# Editing a minibinder against a peptidase C39-like protein

The target was a peptidase C39-like domain-containing protein from Saccharopolyspora.

Target sequence: MLLRVEPTEHGPDRTHGSGPAQHVLALVVERQERADWCWAAVACSVARFWGCHDWSQERVAAATPRPGQPSSGSDFARLDDALSAVGCFDHWSPGHPGFARLATEIAVGRPVGVQVQAADFAHFVLVIGYHRGRRELQIADPAHGPSVQPCDRFPICYPPVPGFWQGTYWTRPPVNR

Starting binder: MEKERKEFEKFLDKFLEKLSDPDADGYISKMKFRDREEFREVIKALIDIYKANGFDVKPYVERLKKQ

A model of the two together, with the target as the first chain:
């Protein structure tokens, strides 16, 4: 569930990112077309968010390298490679970067990719919003739909997928917009 | 939650075991880490999450130092 609320207050947050008390990006993530294409859906949706409408998940998949993958098995790619294929990858960092850093990124208009690490697979979702007073994140999930997650619990608790926040994929607008 | 904490501890224990295993490159690649250095950095980040939740991280820090 995506929450669209207008910012109303900035004052009590001691972490002091600039920007409103809450913000949600106008990004609706595509439902993944295949069970193993969360990376393609996320990358395609990020590209569309920044005005690049010529991508499809199939086109993203055709453009994304799969280094180190066996020739058989699931069709999985890393999100940094998929975002790079659409021109929207900035950098990767390990683990959860903290609420203030996420809120700052959303406030300047940049969705943030998240790798949720389960026991035997990885899943990619997007942070597209925050609420500073409640310390909540709005999550766009190409498999499980929108949700609101407590930032203080999401590092180890993501109810749609039992797993943890393994890494963060920072995005950027494409150079040739 | 106690259930999520127990699952997190299982991941952390398994990751530290695999980091010390010279034959674990297949596992590391399957779990979509780029290499052992990225894997080690993620383990550090997980230990920090565990500490921030008020848990004793000393055993995990000592295991990581032995790598």
């Amino acid at each position: 569930m995506l929450l669209r609320v207008e910012p109303t207050e900035h004052g009590p947050d001691r972490t002091h990112g600039s920007g409103p008390a809450q913000h949600v990006l106008a990004l609706v993530v595509e439902r993944q077309e295949r069970a193993d294409w969360c990376w393609a859906a996320v990358a395609c949706s990020v590209a569309r968010f920044w005005g690049c409408h010529d991508w499809s998940q199939e086109r993203v998949a055709a453009a994304t390298p799969r280094p180190g993958q066996p020739s058989s098995g699931s069709d999985f790619a890393r999100l940094d490679d998929a975002l790079s294929a659409v021109g929207c990858f900035d950098h990767w960092s390990p683990g959860h970067p903290g609420f203030a850093r996420l809120a700052t990124e959303i406030a300047v208009g940049r969705p943030v990719g998240v790798q949720v690490q389960a026991a035997d697979f990885a899943h990619f979702v997007l942070v597209i919003g925050y609420h500073r007073g409640r310390r909540e994140l709005q999550i766009a999930d190409p498999a499980h739909g929108p949700s609101v997650q407590p930032c203080d619990r999401f590092p180890i608790c993501y109810p749609p997928v039992p797993g943890f926040w393994q890494g963060t994929y920072w995005t950027r607008p494409p150079v040739n917009r | 939650m106690e259930k999520e904490r127990k699952e997190f501890e299982k991941f952390l224990d398994k990751f530290l075991e695999k980091l010390s295993d010279p034959d674990a490159d297949g596992y590391i690649s399957k779990m979509k880490f780029r290499d052992r250095e990225e894997f080690r950095e993620v383990i550090k980040a997980l230990i920090d999450i565990y500490k921030a939740n008020g848990f004793d991280v000393k055993p995990y820090v000592e295991r990581l130092k032995k790598q």

Every structure and binding outcome here came from a model, and none was measured.

## Round 1: glycine in place of Glu4, valine in place of Phe15

After we put glycine in place of Glu4 and valine in place of Phe15, the predicted affinity was lower. Both positions lay in the binder's first helix, where Glu4 had rested on the target's Cys157 and Phe15 on its Phe164. Neither smaller replacement held a steady contact. Lost packing was a plausible cause, though we could not divide the blame. The starting design remained the running best.

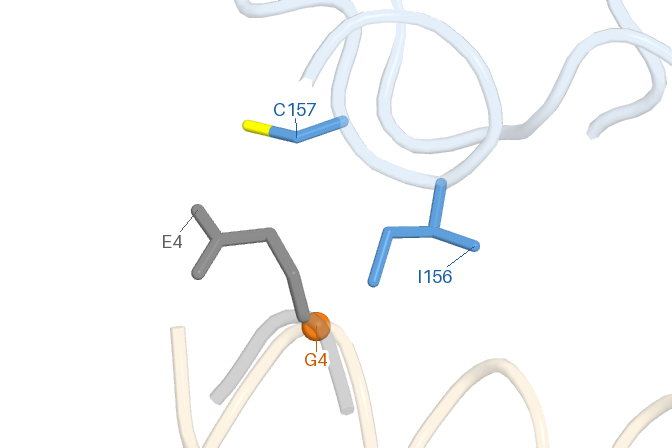
Glycine in place of Glu4 near Ile156 and Cys157, with the old side chain gray, the new residue orange and the target's residues blue. Only one of the repeated predictions is pictured each time, with dashes for its possible hydrogen bonds; only those that persist from model to model count as bonds in the text.

## Round 2: alanine in place of Val42

Relative to the running best, alanine in place of Val42 made a poorer predicted binder. From the third helix, valine had fitted against the target's Trp92, Pro94 and Gln166. The variant could not be placed with confidence, so we could only infer that a lone methyl group filled that space too poorly. Valine stayed.

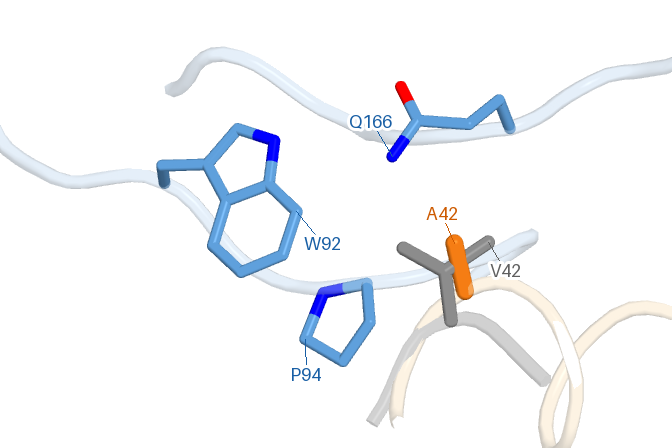
Alanine in place of Val42, with the target's Trp92, Pro94 and Gln166.

## Round 3: asparagine in place of Arg34

According to the structural model, asparagine in place of Arg34 decreased binding. This loop arginine had lain against the target's Arg78, despite their like charges, and formed a salt bridge with its Asp80. Short, neutral asparagine lost the bridge and only grazed Arg78. Arginine's reach and charge apparently outweighed the repulsion, and we kept it.

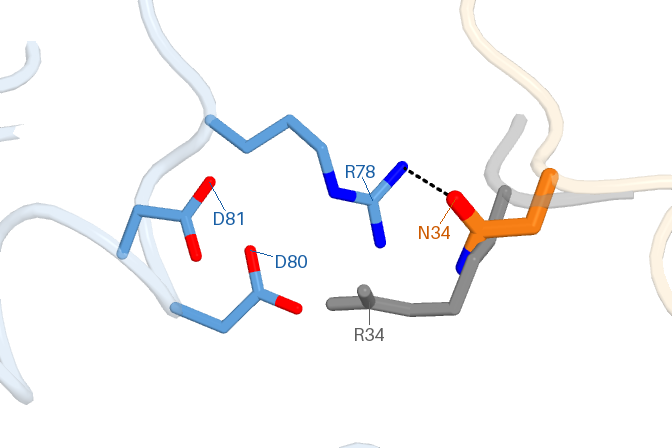
Asparagine in place of Arg34, with the target's Arg78, Asp80 and Asp81.

## Round 4: aspartate in place of Glu4

With aspartate in place of Glu4, the target was expected to be bound better than by the running best. Aspartate, one carbon shorter, kept the contact with the target's Cys157 and added a salt bridge to its Arg153. Farther away, the binder's Lys32 picked up the target's Ala122, and Met31 made a backbone hydrogen bond with the target's Gln117. The shorter side chain may have let the binder settle differently, so the bridge need not have been the cause. This became the running best.

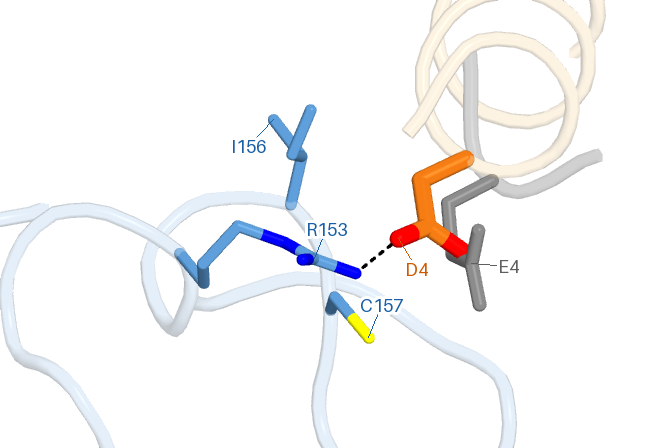
Aspartate in place of Glu4, with the target's Arg153, Ile156 and Cys157.

## Round 5: leucine in place of Arg34

Next came leucine in place of Arg34, which was predicted to bind far more loosely than the running best. Like asparagine, leucine hardly reached the target's Arg78 and could not pair with Asp80. The binder's nearby Met31 and Lys32 lost contacts too. A greasy side chain seemed especially ill suited to this charged patch, and arginine stayed again.

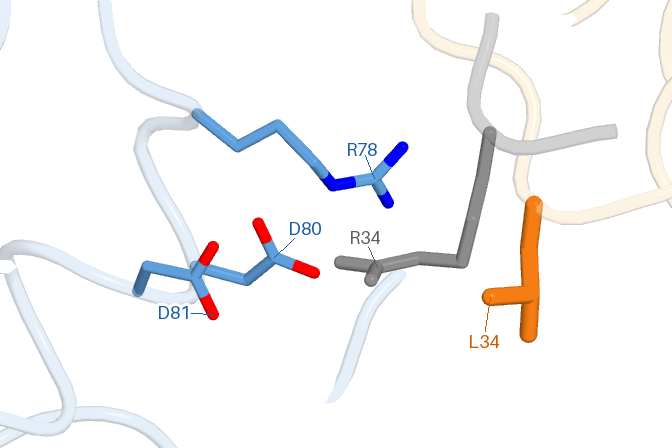
Leucine in place of Arg34, with the target's Arg78, Asp80 and Asp81.

## Round 6: methionine in place of Phe15, glutamate in place of Phe33

The variant with methionine in place of Phe15 and glutamate in place of Phe33 probably bound far worse. The two rings had covered the target's Phe164 and Gln166, respectively. Exchanging them for a flexible chain and a charge may have undermined that packing, but the model found no reliable arrangement to show us. We dropped both edits.

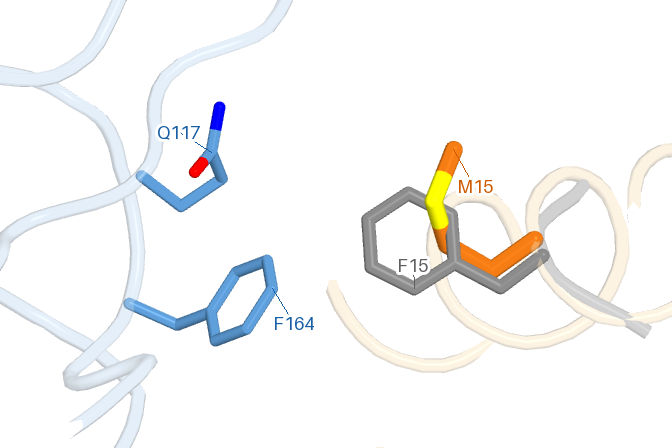
Methionine in place of Phe15, with the variant laid onto the earlier design's pose beside the target's Gln117 and Phe164.

## Round 7: isoleucine in place of Phe33, phenylalanine in place of Asn53

After we put isoleucine in place of Phe33 and phenylalanine in place of Asn53, the computed affinity was higher. Isoleucine preserved the loop's contact with the target's Gln166, so that contact did not require a ring. In the third helix, Asn53 had made no lasting contact, whereas phenylalanine lay against the target's Pro155 and Ile156. Covering those nonpolar side chains was an attractive explanation, although neither edit was tested alone. Both entered the running best.

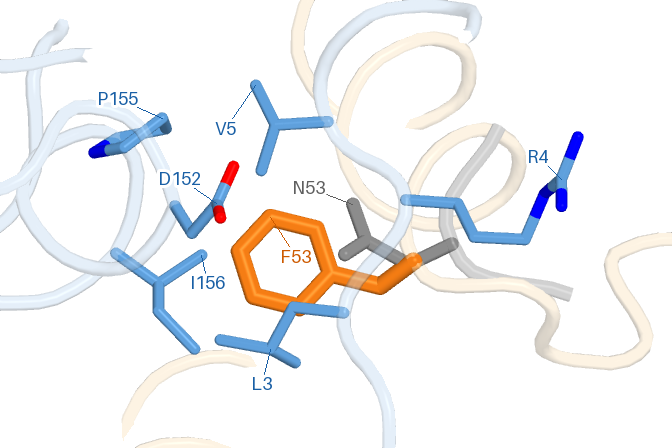
Phenylalanine in place of Asn53, with the target's Leu3, Arg4, Val5, Asp152, Pro155 and Ile156.

## Round 8: tryptophan in place of Phe8, glutamate in place of Ala45

Against the running best, tryptophan in place of Phe8 with glutamate in place of Ala45 made a far poorer predicted binder. In the first helix, Phe8 had nestled against the target's Ile156 and Phe164; in the third, Ala45 had sat on its Pro94. Both replacements were bigger, and one was charged. Either might have disrupted a close fit, but the variant's position on the target was too uncertain to tell. Neither was kept.

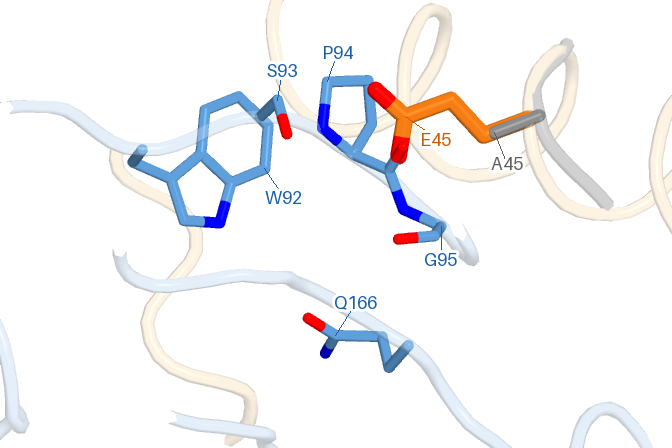
Glutamate in place of Ala45, with the variant laid onto the earlier design's pose beside the target's Trp92, Ser93, Pro94, Gly95 and Gln166.

## Round 9: glycine in place of Phe8, glutamine in place of Ala45

In the model, glycine in place of Phe8 with glutamine in place of Ala45 greatly decreased binding. Glycine gave up the ring's packing altogether. Glutamine kept the target's Pro94, reached Trp92 and hydrogen-bonded to Gln166. But the whole binder shifted, and its Lys32 lost a backbone hydrogen bond with the target's Arg78. New contacts at one position could evidently accompany a poorer fit overall. We discarded the pair without knowing which edit mattered more.

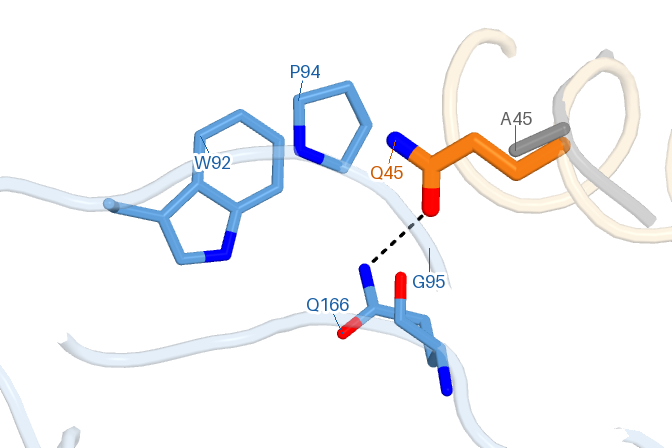
Glutamine in place of Ala45, with the old binder laid onto the new pose beside the target's Trp92, Pro94, Gly95 and Gln166.

## Round 10: valine in place of Phe11, tyrosine in place of Ala52

With valine in place of Phe11 and tyrosine in place of Ala52, the target was expected to be bound worse than by the running best. Valine, in the first helix, still touched the target's Ala118, Ala119 and Phe164. Tyrosine, in the third, reached the target's Arg4 and Val5, where alanine had made no stable contact. Meanwhile, the binder's Phe15, Ile33 and Ile49 lost their respective contacts with the target's Phe164, Gln166 and His96. Those losses may have outweighed the gains, and we kept neither edit.

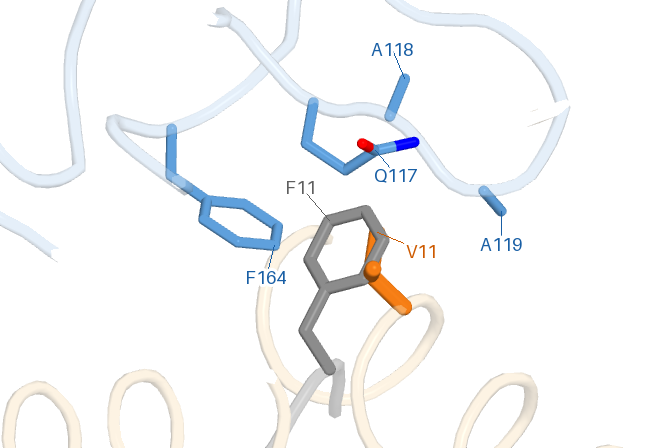
Valine in place of Phe11, with the target's Gln117, Ala118, Ala119 and Phe164.

## Round 11: tyrosine in place of Phe11

Then came tyrosine in place of Phe11, whose predicted binding was about that of the running best. The ring kept the same three partners and gained a hydrogen bond to the backbone of the target's Ala119, while the binder's Met31 lost one with the target's Gln115. The hydroxyl seemed tolerated but brought no net benefit, so phenylalanine stayed.

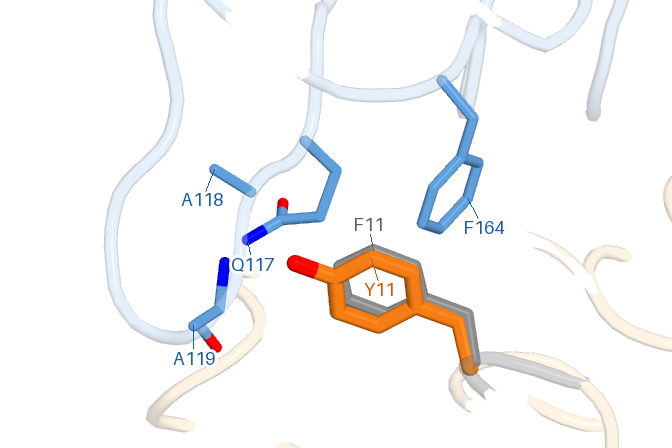
Tyrosine in place of Phe11, with the target's Gln117, Ala118, Ala119 and Phe164.

## Round 12: asparagine in place of Asp4, tyrosine in place of Phe55

The variant with asparagine in place of Asp4 and tyrosine in place of Phe55 probably bound about equally well. Asparagine lost the salt bridge to the target's Arg153 but, like aspartate, lay against Ile156 and Cys157. Neither ring at loop position 55 engaged the target steadily. Unless the edits offset each other, size seemed to matter more than charge at position 4. The running best stood.

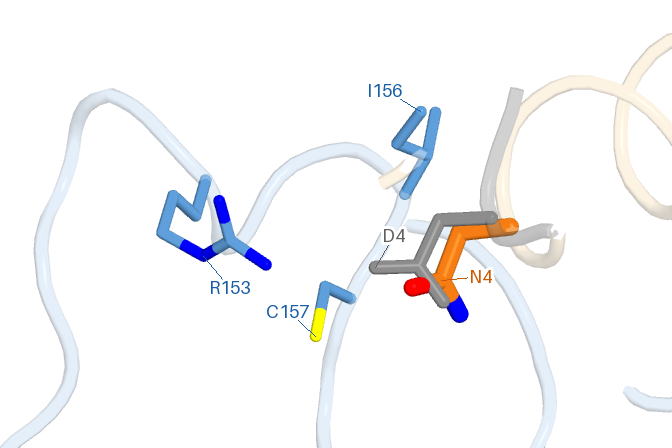
Asparagine in place of Asp4, with the target's Arg153, Ile156 and Cys157.

## Round 13: alanine in place of Lys32, leucine in place of Phe55

After we put alanine in place of Lys32 and leucine in place of Phe55, the predicted affinity was far lower. In the binder's loop, alanine retained the contact with the target's Phe76 and the backbone bond to Arg78, but lost Ala122. Leucine, like Phe55, had no steady target partner, yet the binder's Ile49 and Phe53 lost the target's His96 and Pro155, respectively. Perhaps Phe55 had supported the third helix from within the binder. We could not separate the effects, and dropped both edits.

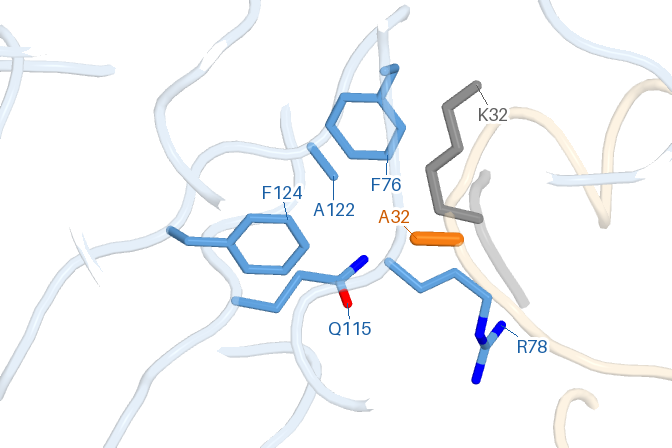
Alanine in place of Lys32, with the target's Phe76, Arg78, Gln115, Ala122 and Phe124.

## Round 14: arginine in place of Glu41

Relative to the running best, arginine in place of Glu41 made a roughly equivalent predicted binder. Both side chains leaned from the third helix onto the target's Pro94. Since reversing the charge changed so little, the contact probably relied on the carbon stretch they shared. Glutamate stayed.

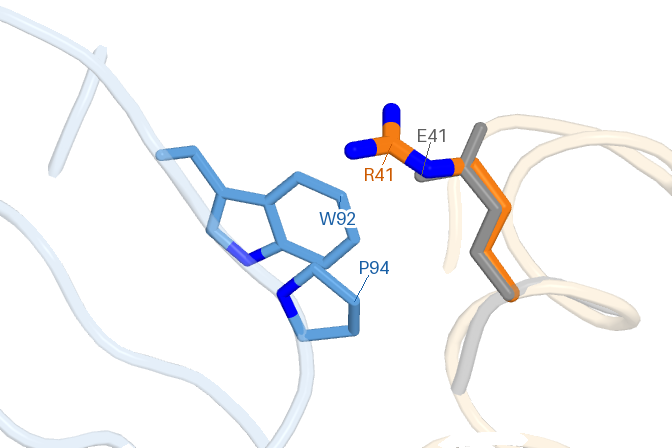
Arginine in place of Glu41, with the target's Trp92 and Pro94.

## Round 15: tyrosine in place of Phe15

According to the structural model, tyrosine in place of Phe15 increased binding. It preserved the packing on the target's Phe164 and added a hydrogen bond to Gln166, although the binder's Met31 lost its backbone bond with the target's Gln115. Unlike valine or methionine, tyrosine kept the ring, and its hydroxyl probably helped by finding a polar partner. This became the running best.

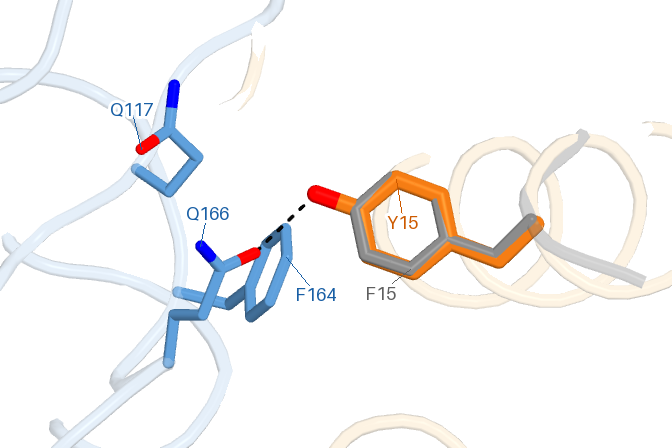
Tyrosine in place of Phe15, with the target's Gln117, Phe164 and Gln166.

## Round 16: glycine in place of Lys32

With glycine in place of Lys32, the target was expected to be bound worse than by the running best. The backbone bond to the target's Arg78 survived, but the packing on Phe76 and Ala122 vanished. Together with the alanine variant, this suggested that lysine's long chain was useful, though glycine may also have loosened the loop. Lysine stayed.

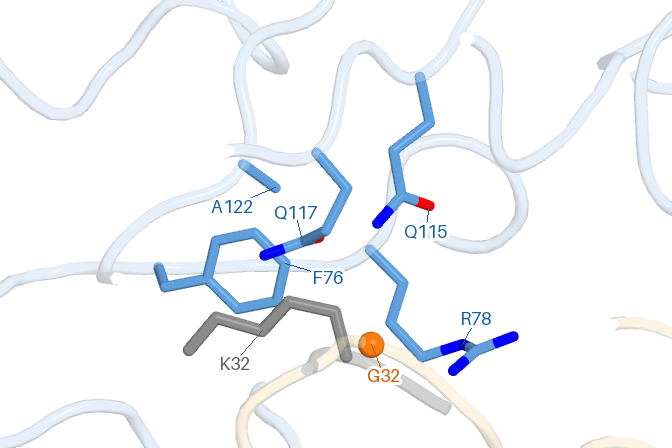
Glycine in place of Lys32, with the target's Phe76, Arg78, Gln115, Gln117 and Ala122.

## The resulting design

The best design overall came from round 15. It carried aspartate in place of Glu4, tyrosine in place of Phe15, isoleucine in place of Phe33 and phenylalanine in place of Asn53. It was predicted to bind far better than the starting design, with a confidently modelled interface.

Final binder: MEKDRKEFEKFLDKYLEKLSDPDADGYISKMKIRDREEFREVIKALIDIYKAFGFDVKPYVERLKKQ

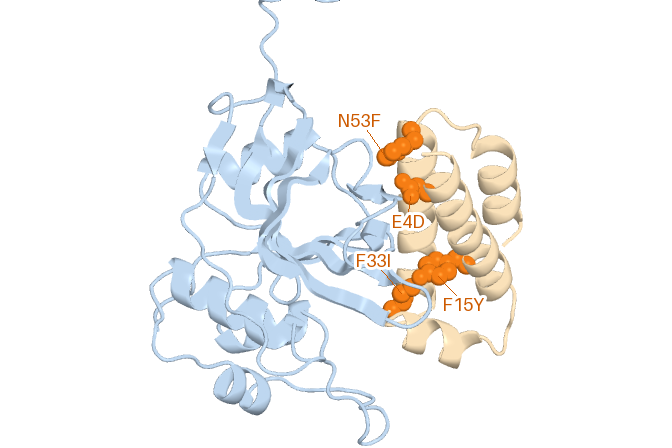
The whole final complex, with the target pale blue, the binder pale orange and the side chains that differ from the start as orange spheres.

## What this target wants from a binder

The predictions favored nonpolar cover around the target's Phe164, supplied by the binder's rings at 8, 11 and 15 and by Leu46. Tyrosine was preferred at 15, where it reached the target's Gln166, but merely tolerated at 11. Beside the target's Pro155 and Ile156, the favored design placed Ile49, Phe53 and a short polar residue at 4, whose charge appeared dispensable.

In the binder's loop, the predictions favored lysine at 32, a hydrophobic residue at 33 and arginine at 34, which finally paired with the target's Asp80 and Asp81. The binder's Glu38, never varied, paired with the target's Arg78. Against the target's Trp92 and Pro94, the model preferred valine at 42 and accepted either charge at 41.

The clearest edits to avoid were a shorter, uncharged residue at 34 and stripping back the side chains at 32 or 42. The predictions also cautioned against enlarging Ala45, replacing Phe8 or removing the rings at 11, 15 and 55, though that evidence came only from paired edits.